Student: The starting design is an 81-residue minibinder against the ATP synthase epsilon chain from Mycoplasmatota. How does it sit?

Target: MKISVVTPHGELYNEDIDYVVVSSKMNGEFAILKDHIPIISSIDVGYVKMVRDEKELFTVVINGVVEHSNNIVNVIAQEAHVGLSKTSALDHLNTVREERLAENKRRNVDFAKAERELKKNIKDAKAGKM

Starting design: DNYYKKYVFVKKEEDEDGEIILKVIIFKFKNGTYLVIWIYKDKDGKVLEIEVFVFTKKNGKIVAKEVDEKDAPKKYKIKLN

Backbone model:
Amino acid sequence: MKISVVTPHGELYNEDIDYVVVSSKMNGEFAILKDHIPIISSIDVGYVKMVRDEKELFTVVINGVVEHSNNIVNVIAQEAHVGLSKTSALDHLNTVREERLAENKRRNVDFAKAERELKKNIKDAKAGKM
Amino acid sequence: DNYYKKYVFVKKEEDEDGEIILKVIIFKFKNGTYLVIWIYKDKDGKVLEIEVFVFTKKNGKIVAKEVDEKDAPKKYKIKLN
Repeated sequence: MKISVVTPHGELYNEDIDYVVVSSKMNGEFAILKDHIPIISSIDVGYVKMVRDEKELFTVVINGVVEHSNNIVNVIAQEAHVGLSKTSALDHLNTVREERLAENKRRNVDFAKAERELKKNIKDAKAGKM
Repeated sequence: DNYYKKYVFVKKEEDEDGEIILKVIIFKFKNGTYLVIWIYKDKDGKVLEIEVFVFTKKNGKIVAKEVDEKDAPKKYKIKLN
């Protein structure tokens, strides 16, 4: 069985695996083994445990989806991190997400200023002193 | 519609400036393509961020591409609500 982990920033993981365990706050926990029926599940905050040769890796997922069909698992997430521990990866992802949200708030304030200035420039042009 | 499944979930998040509402819309198309929309709003409904990405399969690998939010409804024949 193969797994792909992809975010808007690119592919984080693409390997052969034996099985996965999906856990999320919204959907609980379930396993996907070889030849499992097709399934798709949303993940608000959670992880995908990936097992190969009795070794475990974790994909921590924020705001995404996991899908399986024909022994191919696709994980598509807004934020994701592949690591040995679900705790350290989750802390890292929360920090990255908080910084992105703060930056977007600053951009939205700057856009509002630019729009106000554009409206002022149009008004000044119409009132031009001839 | 060209998609065979649509998933929507909404969650609230808090930061130091107040409540933020996230809406995630996921479309799965019959050709294996995903279209995913992440929409962040403040408590007053002001949009803080919209991200639209299409994920397509090329030879067993998934490739992500950003899509302009204004173009997605026409290009993929979808509704953002």

Tutor: Every structure and binding outcome here is computed, not measured. The binder lays its strands against the target's. Binder Y7, F9 and I26 rest on target I40, S42 and V65, respectively, and binder K28 forms a salt bridge with target E67. Binder W38, F53, F55 and A64 gather around target P8.

Student: What does the first step, A64V, do?

Tutor: It is predicted to be neutral. Valine touches target P8 as alanine does, and its extra methyl groups find no new partner. Alanine stays.

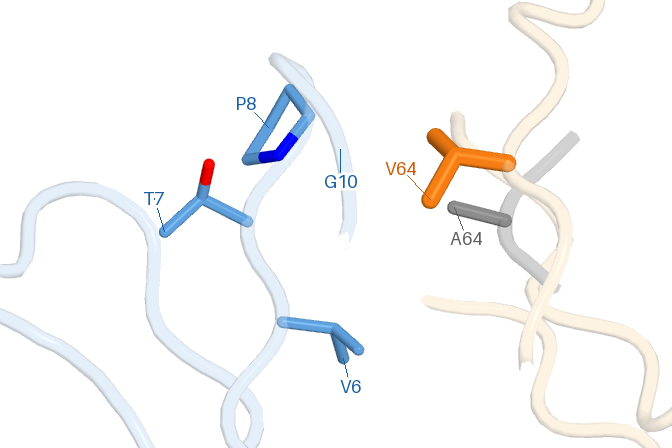
A64V near target V6, P8 and G10, with the old side chain gray, the new one orange and target residues blue. These views use one predicted model apiece and draw its polar contacts as dashes; the description keeps to bonds found in a majority of the models.

Student: And F53Y?

Tutor: It is predicted to bind better and becomes the best design so far. Both rings lie against target P8. The pose shifts, but the added hydroxyl has no evident partner, so the contacts don't explain the gain.

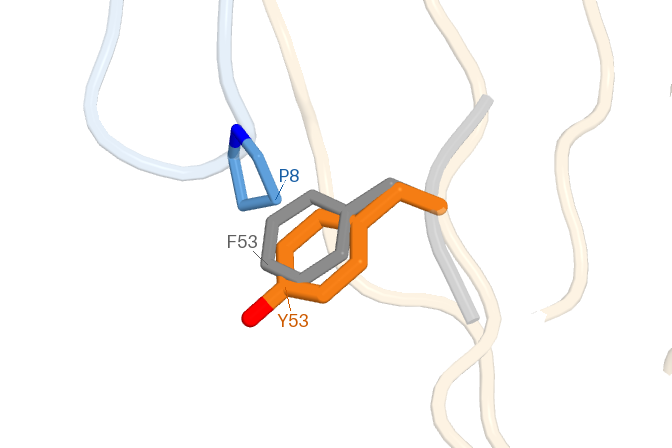
F53Y beside target P8.

Student: What about W38H, in the third strand?

Tutor: It is expected to be a far weaker binder and is dropped. Tryptophan touches target P8, A77 and Q78 and hydrogen-bonds to the backbone of target N63. With histidine, no reliable pose emerges, perhaps because the smaller ring cannot span that site.

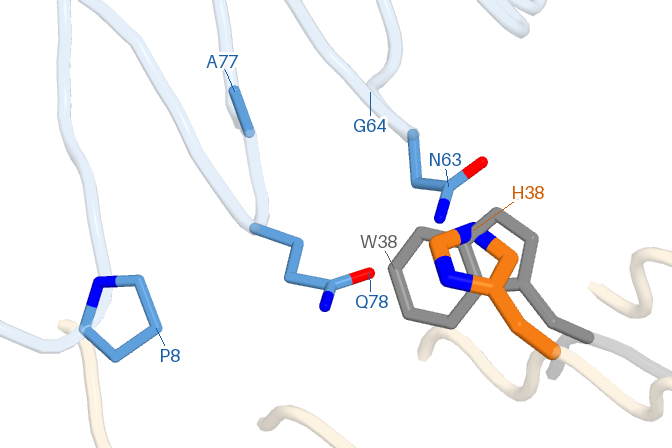
W38H among target P8, N63, A77 and Q78.

Student: How does W38N compare with the best design so far?

Tutor: It underperforms in silico. Of tryptophan's partners, asparagine keeps only target Q78. The binder shifts, and its K11 and L22 leave target N63 while its V24 moves in. Tryptophan stays.

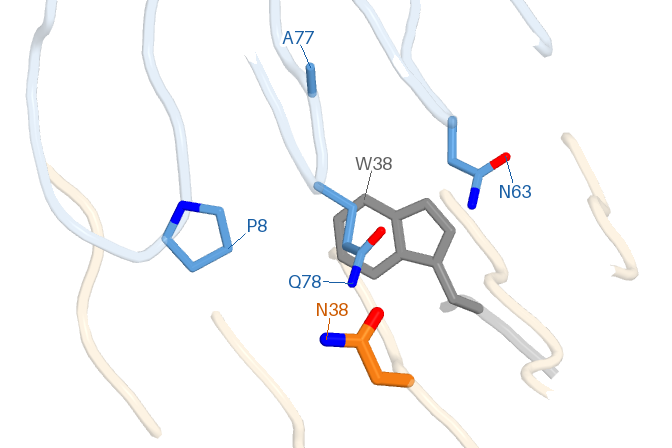
W38N with target P8, N63, A77 and Q78.

Student: What happens with E51R+I62T?

Tutor: The pair is predicted to be strongly deleterious and is discarded. Binder E51 hydrogen-bonds to target Q78 and forms a salt bridge with target R100, whereas arginine puts a positive charge beside that positive residue. Binder T62 still touches target V6 but loses the backbone hydrogen bond to target E11. Repulsion is plausible, though this step cannot separate the mutations.

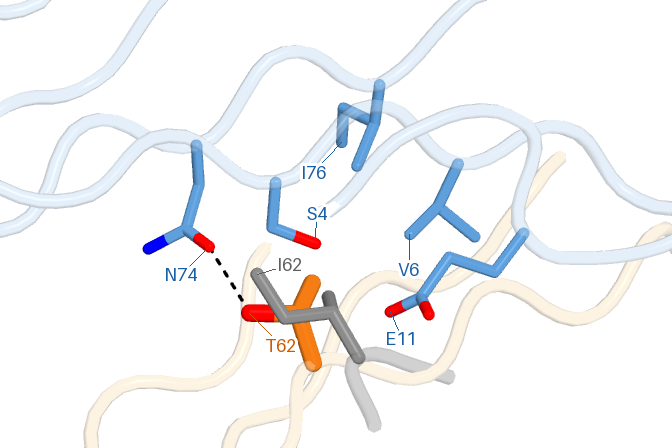
I62T near target V6, E11 and I76.

Student: And I62T alone?

Tutor: It is predicted to bind about equally well and isn't kept. Threonine retains both the packing on target V6 and the backbone bond to target E11. That points to E51R as the main source of the pair's loss.

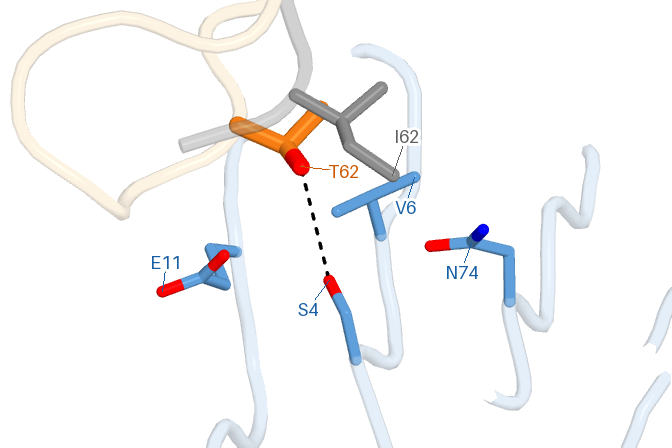
I62T with target S4, V6, E11 and N74.

Student: What does I62W do there?

Tutor: It outperforms in silico and joins F53Y in the best design so far. Tryptophan preserves isoleucine's contacts and also lies against target E11. The broader surface may explain the gain, even though binder G60 loses a backbone hydrogen bond to target N14.

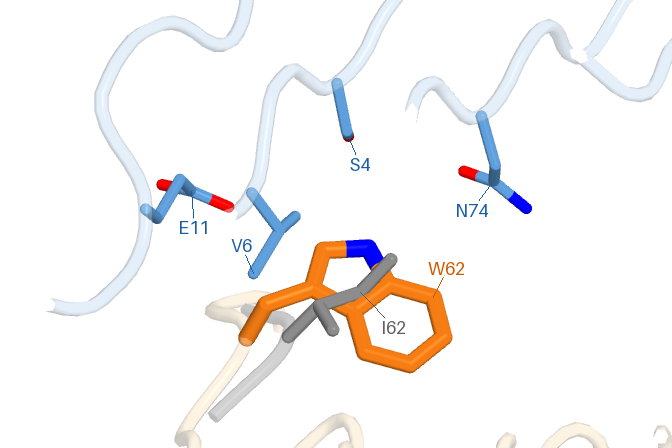
I62W with target S4, V6, E11 and N74.

Student: How does Y34F fare?

Tutor: The mutation is predicted to be neutral, so tyrosine remains. Removing the hydroxyl costs hydrogen bonds to target E67 and N74, but the ring still covers target E67 and I76. Binder W62 picks up a bond to target N74, which may compensate.

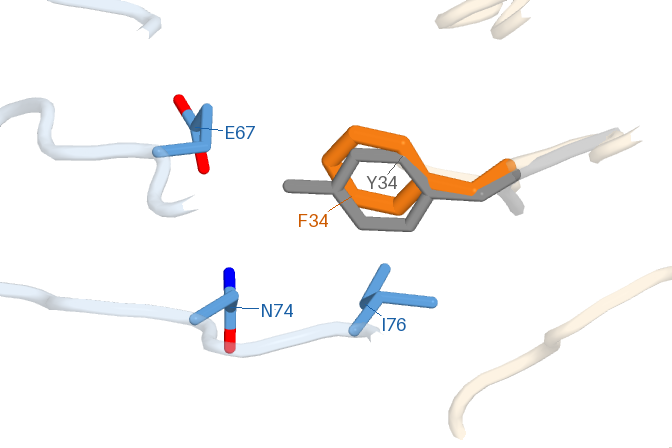
Y34F beside target E67, N74 and I76.

Student: What about L48I, in the fourth strand?

Tutor: Predicted binding hardly changes, and leucine stays. It has no steady partner, and isoleucine only grazes target N108 in a shifted pose, suggesting a peripheral position.

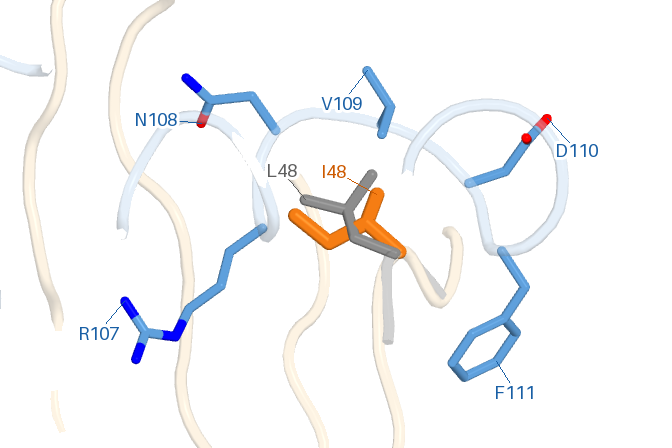
L48I near target R107 and N108, with the old binder laid onto the new pose.

Student: And W38H+E49K?

Tutor: This design is predicted to bind far worse and is dropped. The pose shifts, and histidine holds on to target Q78 alone. Binder E49 brushes target R107, so lysine there brings like charges together. Both mutations may hurt, but W38H alone already gives a large predicted loss, leaving lysine's share unknown.

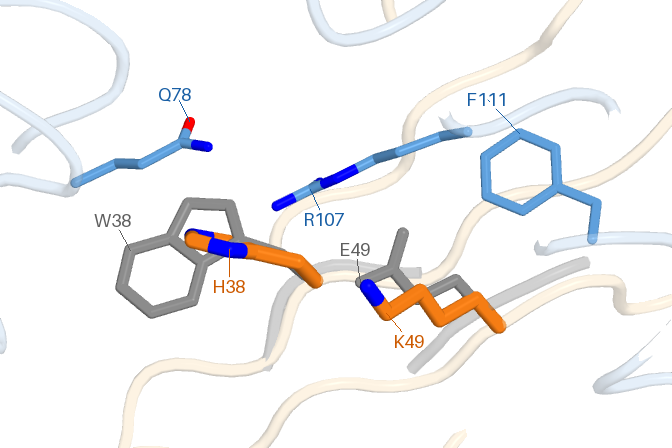
W38H+E49K near target Q78 and R107, with the old binder superimposed on the new pose.

Student: What does E49W give?

Tutor: It performs about the same in silico and isn't adopted. Tryptophan trades a glancing contact with target R107 for packing on L101 and N104 in the target's helical region. Added contact need not improve a prediction.

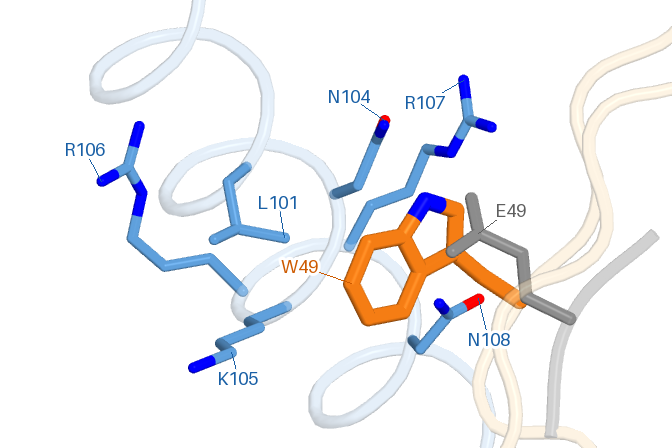
E49W beside target L101, N104 and R107.

Student: How about D15E+Y40H?

Tutor: Together they are predicted to be neutral, and neither is kept. Neither acid at binder position 15 has a steady partner. Histidine loses tyrosine's hydrogen bond to target Q78 and scarcely reaches it, while the shifted pose brings binder F9 onto target V65.

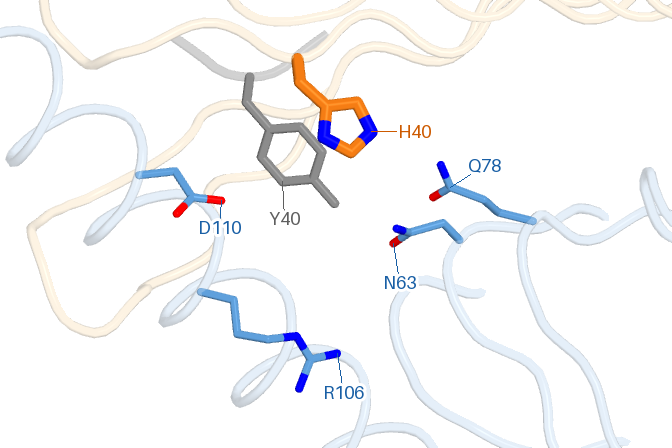
Y40H near target N63 and Q78.

Student: And D15L+W62L?

Tutor: That is expected to be a weaker binder, so it is set aside. Binder L15 reaches target L101. Binder L62 touches target V6, N74 and I76 but gives up the packing and backbone bond with target E11, and in the shifted pose binder F55 leaves target P8. Those losses may outweigh the gains, though neither mutation is isolated.

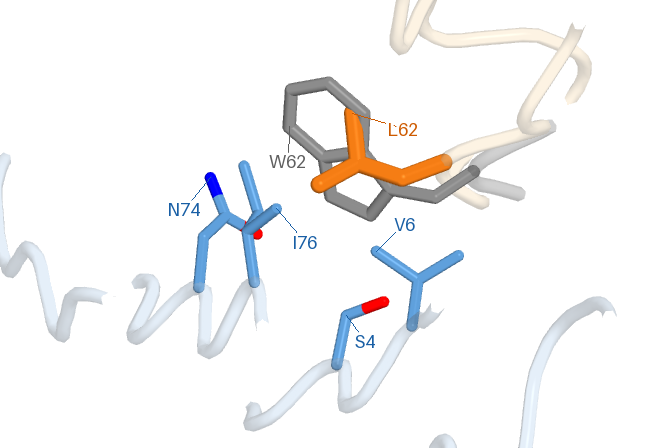
W62L near target V6, N74 and I76, with the old binder laid onto the new pose.

Student: What happens with Y40W?

Tutor: It is predicted to bind about as well, and tyrosine stays. Tryptophan leans on target Q78 instead of hydrogen-bonding to it, and binder E51 loses its bond to that residue too. These bonds appear replaceable.

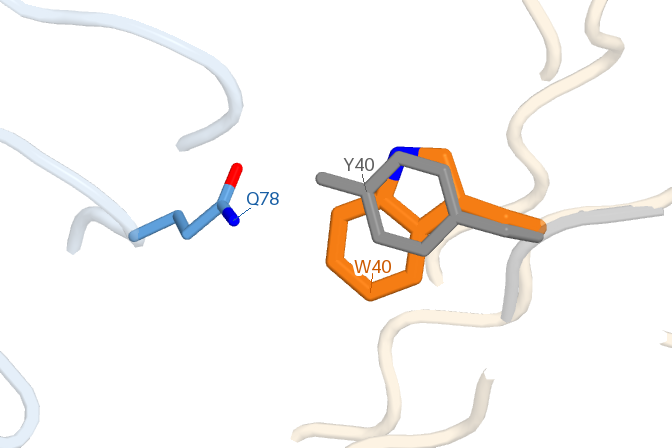
Y40W beside target Q78, with the old binder superimposed on the new pose.

Student: What about I20V, in the second strand?

Tutor: It is predicted to be neutral and isn't carried forward. Neither side chain has a lasting target contact. Elsewhere, binder E13 gains a hydrogen bond to target N63 without evident benefit.

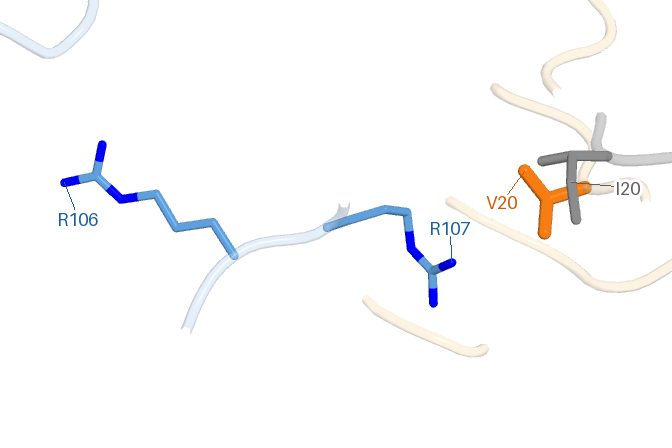
I20V with target R106 and R107.

Student: How does F9W+A64Y fare?

Tutor: It underperforms in silico by a wide margin and is rejected. Binder W9 keeps phenylalanine's contacts with target M26, S42 and N63 and adds target D44 and G64. Binder Y64, however, sits on target G10 instead of P8, and binder Y34 loses target N74. Tyrosine may be too bulky where alanine and valine fit, but either mutation could be responsible.

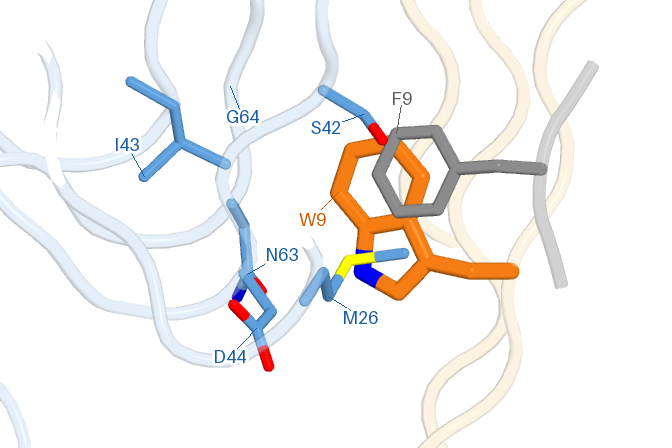
F9W among target M26, S42, D44, N63 and G64.

Student: And D15M?

Tutor: No real change in binding is predicted, so aspartate remains. Methionine reaches target E98 and L101 as the pose shifts. As with E49W, extra contact there brings no gain. This also hints that W62L, more than D15L, accounts for that pair's loss.

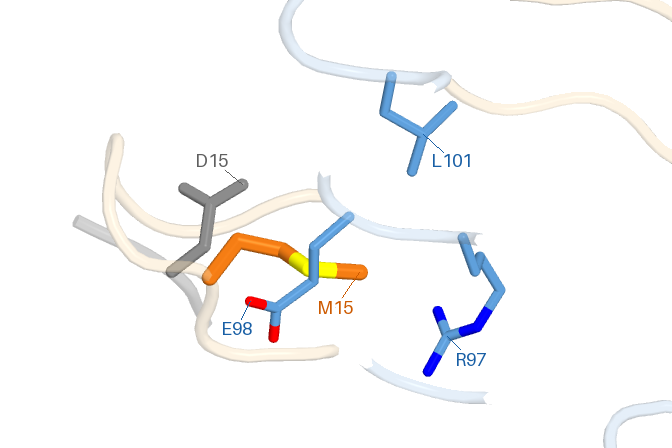
D15M near target R97, E98 and L101, with the old binder laid onto the new pose.

Student: What does W38Y do?

Tutor: It is predicted to be deleterious, and tryptophan stays. In a shifted pose, tyrosine still bonds to the backbone of target N63 and touches target Q78, but loses target P8 and A77. Since histidine and asparagine also fall short, tryptophan's broad double ring seems to matter beyond its hydrogen bond.

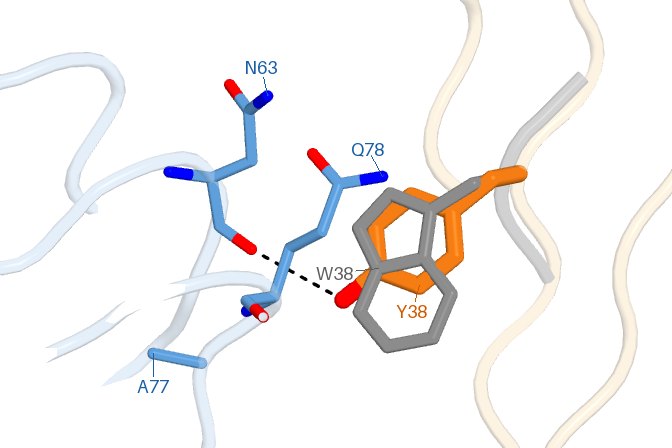
W38Y with target N63, A77 and Q78, the old binder superimposed on the new pose.

Student: What about K11F+E13Q, in the first strand?

Tutor: The pair is predicted to be beneficial and becomes the best design so far. Lysine touches target D44 and hydrogen-bonds to target N63, whereas phenylalanine spreads across target M26, S42, I43, D44 and N63. Binder E13 only skims target D110 and K113, while glutamine bonds to target N63, as binder Y40 now does in the shifted pose. Wider packing with N63 still bonded may explain the gain, but neither mutation can take the credit alone.

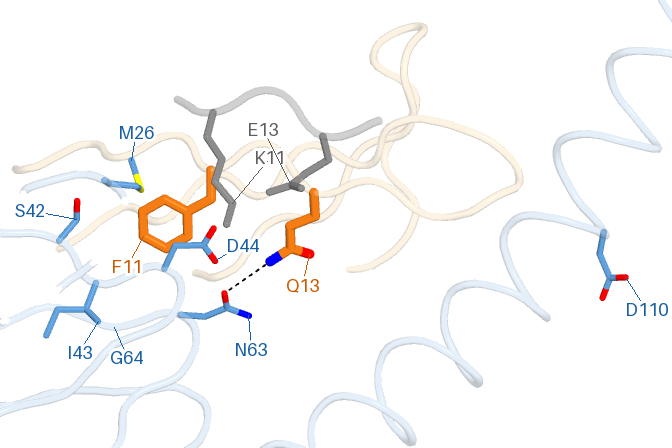
K11F+E13Q among target M26, S42, I43, D44 and N63.

Student: Which design is best overall?

Tutor: The one carrying K11F+E13Q+F53Y+I62W. It is expected to be a far stronger binder than the start, and its interface is predicted with confidence.

Final design: DNYYKKYVFVFKQEDEDGEIILKVIIFKFKNGTYLVIWIYKDKDGKVLEIEVYVFTKKNGKWVAKEVDEKDAPKKYKIKLN

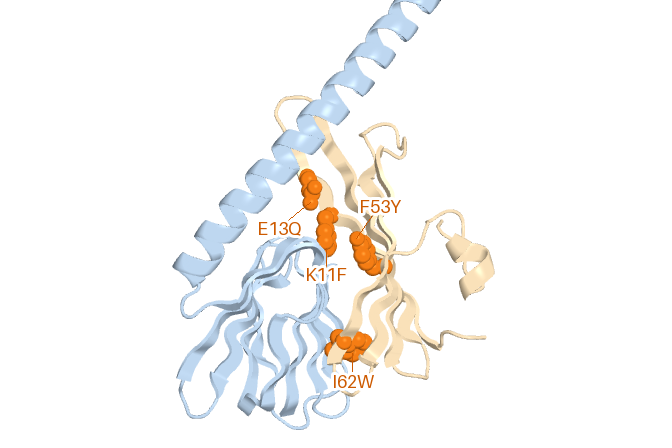
The final complex, with the target pale blue, the binder pale orange and side chains that differ from the start as orange spheres.

Student: So what does this target want from a binder?

Tutor: The predictions favor aromatic side chains spread over its strands. The clearest preference is binder W38, spanning target P8, A77 and Q78 while bonding to the target's N63 backbone. Binder Y53, F55 and a small residue at 64 surround target P8, and binder W62 covers target V6 and E11. Binder F9 and F11 cover the patch around target S42, with binder Q13 as a polar partner for target N63. Binder K28 and E51 complement the charges of target E67 and R100.

Binder positions 15, 20, 34, 40, 48 and 49 tolerate some change without gain. The predictions argue against shrinking binder W38 or placing a positive charge near target R100 and, less certainly, against leucine at binder position 62 or added bulk at 9 and 64 together.